An arginine on a helix stands out in this binding site, flanked by hydrophobic side chains and other positive charges. The target is a CYTH domain-containing protein from Rhodocyclaceae bacterium, and the binder is a nanobody. Every structure and binding verdict here comes from computation rather than experiment.

Target sequence: MPIEIERKYLVQDANVVAGLGGDRIVQGYAVKERGHMSVRVRIFEDREAAFLTLKSPLQGLRRDEYEYPIPIDDARVMLTNHCNHRIVRKTRYQVFAHGQCFEIDVFDGVHRGLVIAELELRDEHQRVVRPHWLGEEVSDDRRYGNFSLALQERAHLLAVQGCSDGPGTRAGEFAA

Starting nanobody: EVQLVESGGGLVQAGGSLRLSCVASGITLDDGLNAWYRQPPGNERDWVATIIDDSPYYADSVKGRFTVSRDNAKNTLYLQMNSLEPEDTATYYCWDDTSEIWGQGTLVTVSS

The two are predicted to dock like this:
């Protein structure tokens, strides 16, 4: 059973990814409820690869993760029809600093301008050497979780477009 | 039976305060997306406030005056409305995004 242990940080200087090649990611959430496993679909657009990911609830920095490659056509249908617009788009870069490999996500859409670094740890007590571009740690801040970011995308859509079965809206500002 | 029931509306003078409640039954309000909307007389339904997890979001017209909150133990969404203006007169509706249901609404009338 694979275990994911990670820390999450804001990035102070987005120039850290300037000139690097990244992986474009589209991901959505089919199921997410407090206390239960989430179901996530993710496409790496540049590699044309897709994954189904089940994650246990976060416990400290730790969670269980089960990830399975799936046919990309299935992933496209699931993102379109079964995630209810709980979708996040981002470009992921890998940046090496102080013997540590950071995954740096540059978000698009309503989250344009948000840049988050993730560092996978071997254990919860691993010391992190902070490069100068690393900002505030947000590991415990649920607002920066990908599911919360996906819900903010859906909330913006509902506020702007007025779904017939959902909230009717006048264009309202919806700041992340 | 699954439903959302709003309460706390009424007649209030401009500058006054009201607190609206939306009690869910048959479903559990979780850390997902809940919202308040309002429909002024003779007009379309307008977005007022949204809460995702513990993070609130507001329409510009109510920022600084209204506060949305959710008490998961009581299965209740709240809207605290301060410094009410006649333009706030409307029927207020609760929305649960997970179940995609509306409440029946509660009327707020703000007199000048």
């Amino acid at each position: 059973m694979p275990i994911e242990i990670e820390r999450k940080y804001l990035v102070q200087d987005a120039n850290v990814v300037a000139g690097l090649g990244g992986d474009r990611i589209v991901q959505g959430y089919a199921v997410k409820e407090r206390g239960h496993m989430s179901v996530r679909v993710r496409i790496f657009e540049d590699r044309e690869a897709a994954f189904l990911t089940l994650k246990s609830p976060l416990q400290g920095l730790r969670r269980d993760e089960y990830e399975y490659p799936i046919p990309i056509d299935d992933a496209r249908v699931m993102l379109t029809n079964h995630c209810n617009h709980r979708i996040v788009r981002k470009t992921r870069y890998q940046v090496f600093a102080h013997g540590q490999c950071f995954e740096i996500d540059v978000f698009d859409g309503v989250h344009r301008g948000l840049v988050i670094a993730e560092l996978e740890l071997r254990d919860e007590h691993q010391r992190v050497v902070r490069p100068h571009w690393l900002g505030e740690e947000v590991s415990d801040d649920r607002r920066y979780g990908n599911f919360s970011l996906a819900l903010q995308e859906r909330a913006h859509l509902l506020a702007v477009q007025g779904c017939s079965d959902g909230p009717g809206t006048r264009a309202g500002e919806f700041a992340a | 039976e699954v439903q959302l029931v709003e309460s706390g509306g009424g007649l209030v003078q401009a500058g006054g305060s009201l607190r609206l409640s939306c009690v869910a039954s048959g479903i559990t309000l979780d850390d997902g997306l809940n919202a308040w909307y309002r429909q002024p007389p003779g007009n379309e339904r307008d977005w007022v406030a949204t809460i995702i997890d513990d993070s609130p979001y507001y329409a510009d017209s109510v920022k600084g005056r209204f506060t949305v909150s959710r008490d998961n133990a009581k299965n209740t969404l709240y809207l605290q409305m301060n410094s009410l203006e006649p333009e706030d007169t409307a029927t207020y509706y609760c929305w649960d995004d997970t179940s995609e249901i509306w409440g029946q609404g509660t009327l707020v009338t703000v007199s000048s």

Numbering runs sequentially along each chain, without an antibody scheme. Each design changes the parent, the best nanobody so far, and is compared with it.

## Design 1

What does I52M do in the nanobody's CDR2?

Prediction: Affinity is much lower. Ile52 rests against the target's helical residues Leu151 and Gln152, whereas the methionine variant has no reliable placement. A long, flexible chain may fit here less well than a compact, branched one.

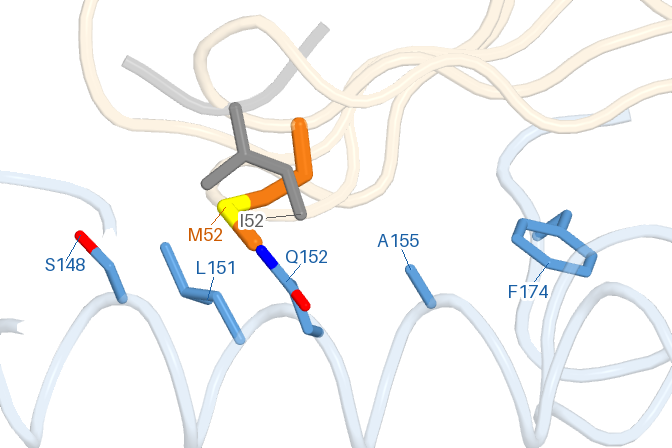
I52M near the target's Leu151 and Gln152, with the old side chain gray, the new one orange and target residues blue. In every panel, a dashed line is a polar contact in that particular model; the text follows the consensus of the predictions, so the two can differ.

## Design 2

How does D97Q in CDR3 fare?

Prediction: Affinity is far lower. Asp97 lies against the target's Arg154 and forms a salt bridge with it. Neutral glutamine cannot supply that charge pairing, which may contribute, although the variant's position on the target is uncertain.

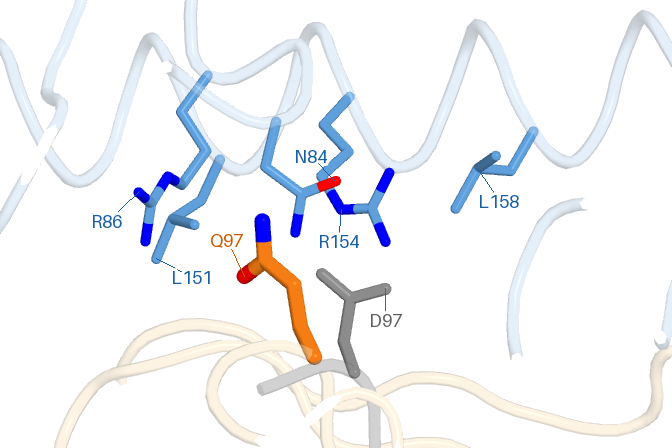
D97Q with the target's Arg86 and Arg154.

## Design 3

What follows from G32M in CDR1?

Prediction: Affinity is about the same. Gly32 only grazes the target's Leu151, while methionine reaches Phe147. The pose shifts and the binder's Tyr57 loses the target's Phe174, so one hydrophobic contact may offset another. The parent stays.

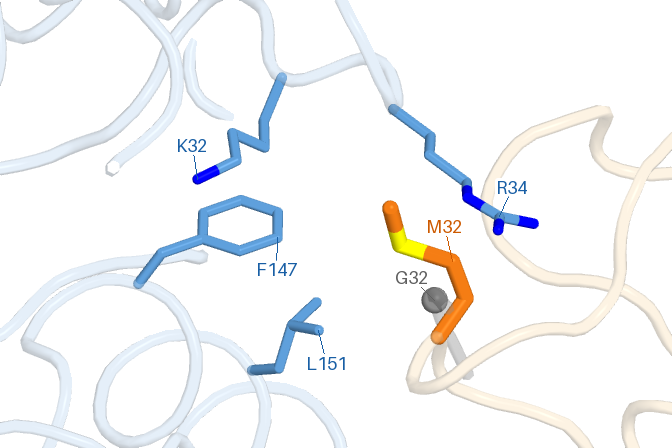
G32M with the target's Phe147 and Leu151.

## Design 4

What happens with Y57F in CDR2?

Prediction: Affinity hardly moves. Tyr57 touches the target's Gln152 and Phe174, and phenylalanine retains only Gln152. Neither the hydroxyl nor this Phe174 contact appears to count for much. The change is not kept.

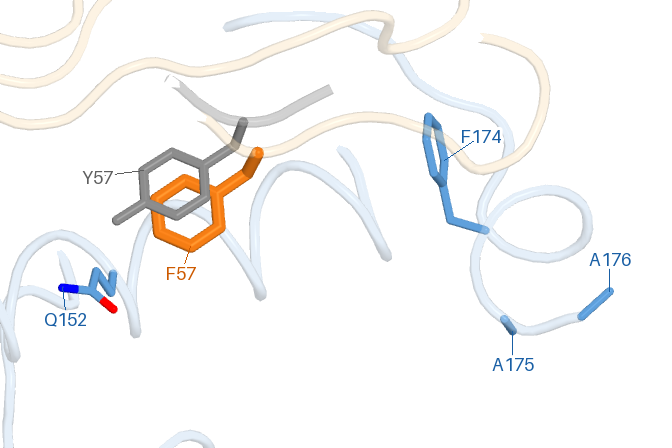
Y57F with the target's Gln152 and Phe174.

## Design 5

How does I52L compare with the parent?

Prediction: Much lower affinity results. Isoleucine's fit against the target's Leu151 and Gln152 gives way to an unresolved binding mode. Leucine is equally large and hydrophobic but branches farther from the backbone, suggesting that shape matters here.

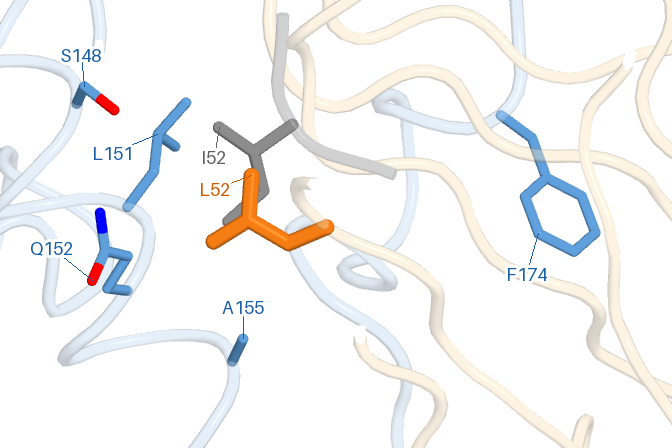
I52L with the target's Leu151 and Gln152.

## Design 6

What is the effect of D97E?

Prediction: Affinity falls a long way. Glutamate retains the charge that pairs Asp97 with the target's Arg154, yet no dependable complex emerges. Charge alone is apparently insufficient, and that pairing may require aspartate's shorter reach.

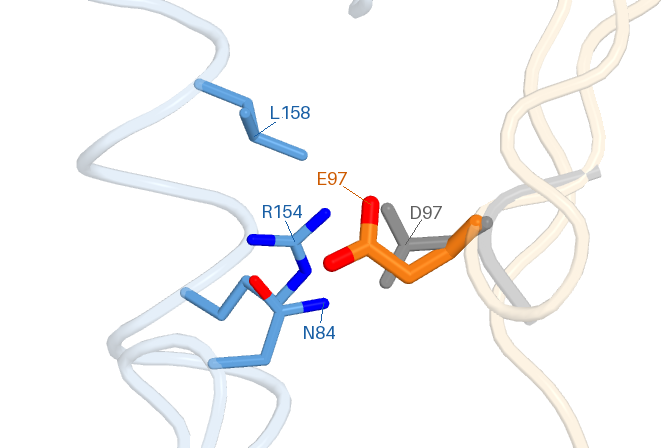
D97E laid onto the parent's pose, with the target's Asn84, Arg154 and Leu158.

## Design 7

What does D53H do in CDR2?

Prediction: Affinity stays roughly level. Asp53 forms a salt bridge with the target's Arg142, whereas histidine simply leans on Arg142 and Ser148. The pose shifts, parting the binder's Tyr57 from the target's Phe174. This bridge seems replaceable, but the parent stays.

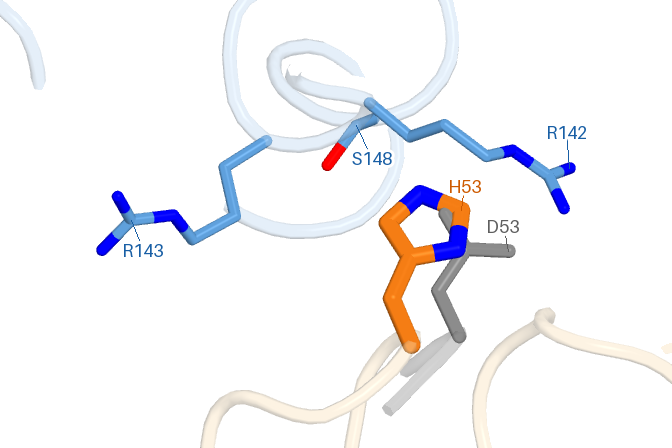
D53H with the target's Arg142 and Ser148.

## Design 8

How does L33V in CDR1 fare?

Prediction: Affinity is far lower. Leu33 sits against the target's Ala155, and the valine variant cannot be placed with confidence. Alanine projects so little from its helix that covering it may take leucine's extra length.

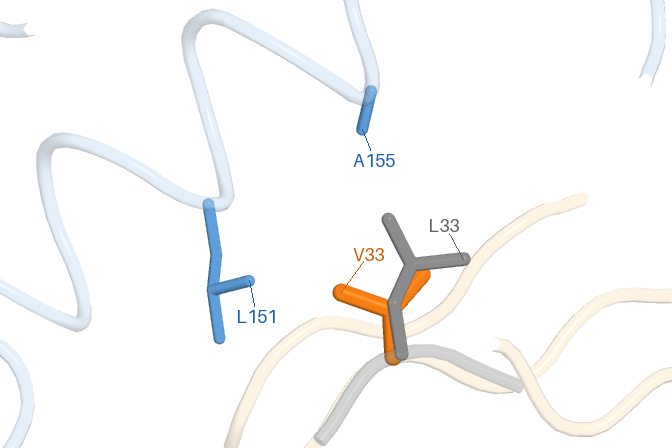
L33V with the target's Leu151 and Ala155.

## Design 9

What follows from W95I in CDR3?

Prediction: Affinity is lower. Trp95 merely brushes the target's Leu158, and isoleucine leaves the pose in doubt. So light a contact does not explain the loss.

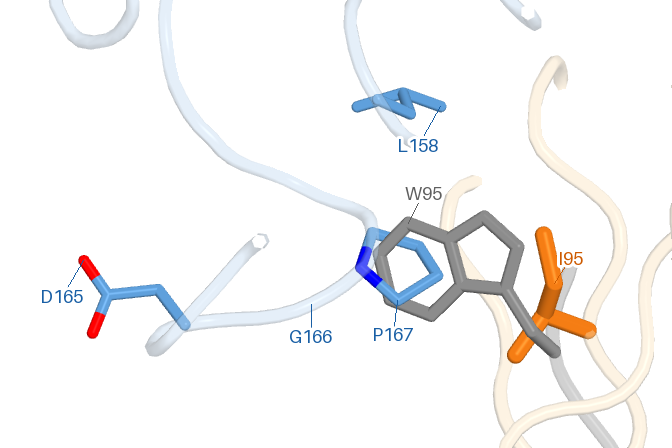
W95I with the target's Leu158 and Pro167.

## Design 10

What happens when W95V and D97G come together?

Prediction: The pair gives much lower affinity. It removes both the ring near the target's Leu158 and the acid paired with Arg154, and no trustworthy pose remains. The loss cannot be assigned to either change alone.

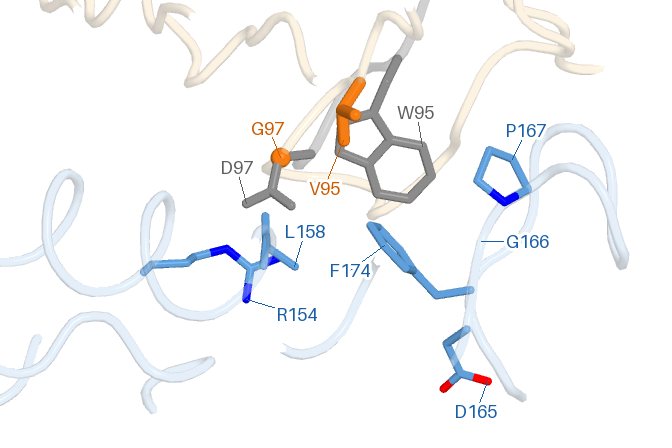
W95V and D97G with the target's Arg154 and Leu158.

## Design 11

What is the effect of W95K?

Prediction: Affinity drops steeply. Tryptophan's light touch on the target's Leu158 is replaced by no well-defined arrangement. Since every replacement tried here fares poorly, the large ring may support the nanobody's own shape, though the contacts cannot establish this.

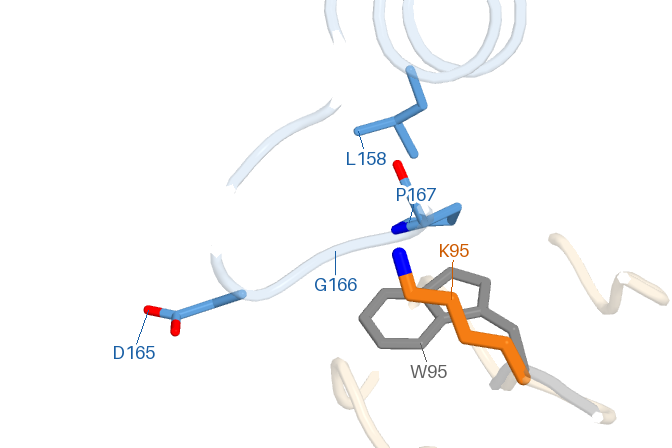
W95K laid onto the parent's pose, with the target's Leu158 and Asp165.

## Design 12

How does Y57S compare with the parent?

Prediction: Affinity is higher. Tyrosine's contacts with the target's Gln152 and Phe174 disappear, serine makes no lasting ones, and the pose shifts. As phenylalanine makes little difference here, removing the ring may let the nanobody settle better. Y57S is carried forward.

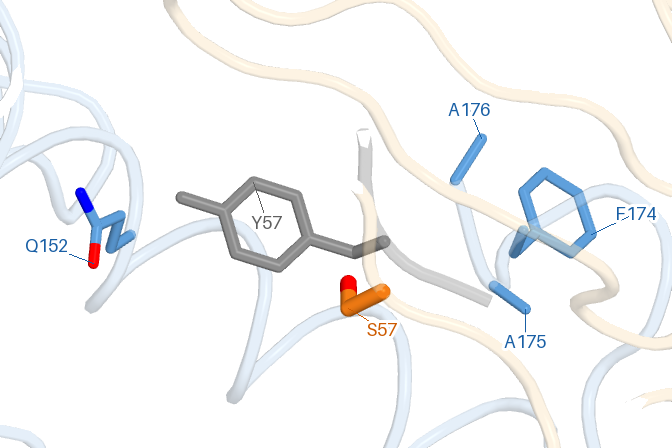
Y57S with the target's Gln152 and Phe174.

## Design 13

What does D97F do?

Prediction: Affinity is little changed. The salt bridge to the target's Arg154 is gone, and phenylalanine meets Leu151, Gln152 and Ala155 in a different pose. Hydrophobic packing may compensate in that arrangement, so aspartate's value seems tied to the parent's pose. Asp97 stays.

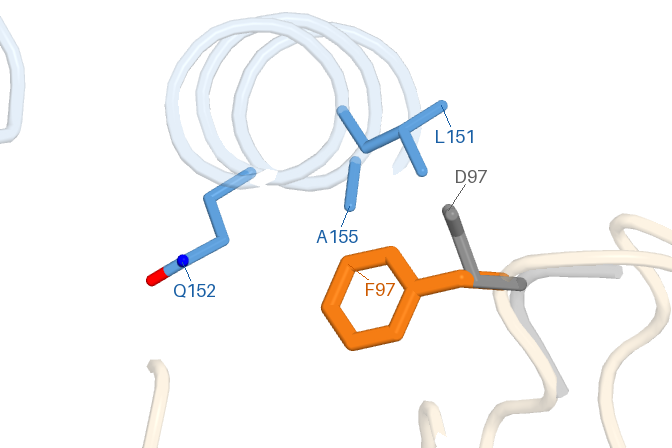
D97F with the target's Leu151, Gln152 and Ala155, the parent laid onto the new pose.

## Design 14

How does D31R in CDR1 fare?

Prediction: The variant has far lower affinity. In the parent, Asp31 nestles against the target's Arg142 in a salt bridge, while the arginine variant finds no convincing position. Repulsion from Arg142 and nearby Arg34 is a likely cause.

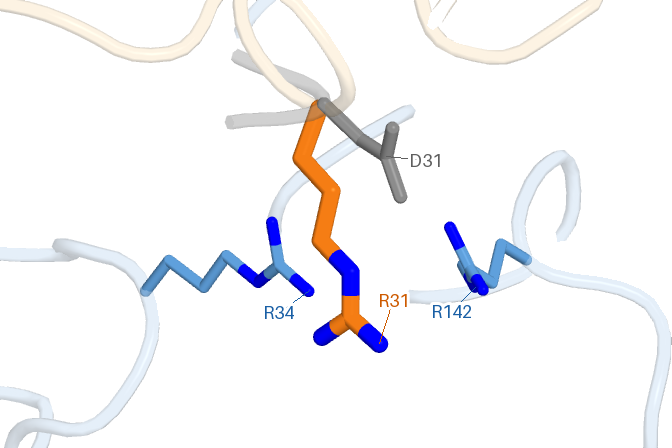
D31R with the target's Arg34 and Arg142.

## Design 15

What happens when I52V joins T98L in CDR3?

Prediction: Together they give higher affinity. Val52 preserves isoleucine's contacts with the target's Leu151 and Gln152, and shares the branching next to the backbone that methionine and leucine lack. Thr98 has no consistent partner, while Leu98 skims the target's Lys32 and Arg86.

The pose shifts. The binder's Asp30 and Asp31 gain salt bridges to the target's Arg142 and Lys32 respectively, and Leu33 reaches the target's Arg154. Asp31 stops packing against Arg142, and the binder's Glu100 loses its hydrogen bond to the target's Asn84. Neither change can be credited alone, and both are carried forward.

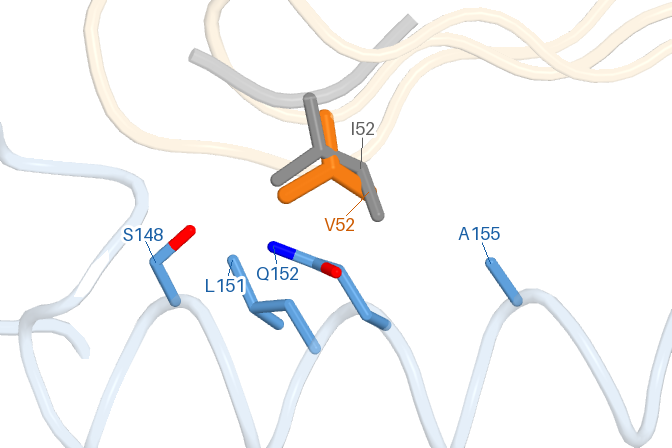
I52V with the target's Leu151 and Gln152.

## Design 16

What follows from S55L in CDR2?

Prediction: Affinity is higher. Ser55 scarcely reaches the target's Arg143 and Gln152, whereas leucine presses against both, probably covering their nonpolar stems. The binder's Asp54 also gains a salt bridge to Arg143. S55L is kept.

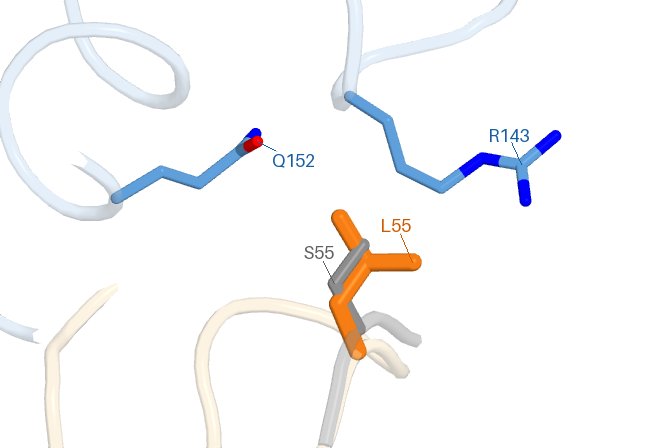
S55L with the target's Arg143 and Gln152.

## What the target wants

Design 16 is the best overall, combining I52V, S55L, Y57S and T98L. Its interface is confidently modelled, and its predicted affinity is much higher than the starting nanobody's.

Final nanobody: EVQLVESGGGLVQAGGSLRLSCVASGITLDDGLNAWYRQPPGNERDWVATIVDDLPSYADSVKGRFTVSRDNAKNTLYLQMNSLEPEDTATYYCWDDLSEIWGQGTLVTVSS

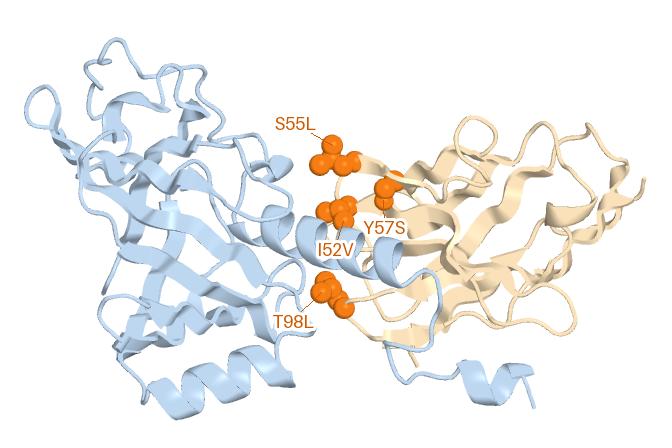
The final complex, with the target pale blue, the binder pale orange and side chains that differ from the start as orange spheres.

The predictions favor acidic side chains facing the target's positive charges. The binder's Asp30 pairs with Arg34 and Arg142, Asp31 with Lys32, Asp54 with Arg143, and Asp97 with Arg86 and Arg154. Asp53 also pairs with Arg142, although histidine is tolerated there.

They also favor well-fitted hydrophobic groups. The binder's Leu33 covers the target's Leu151, Arg154, Ala155 and Leu158, while valine or isoleucine at 52 meets Leu151 and Gln152. Leu55 lies along the target's Arg143 and Gln152, and Leu98 against Arg86 and Phe147. Binder position 57 does best with a small serine, and 95 with tryptophan.

On these predictions, the changes to avoid in the binder are a positive charge at 31, a shorter chain at 33, methionine or leucine at 52, loss of the ring at 95, and glutamine or glutamate at 97.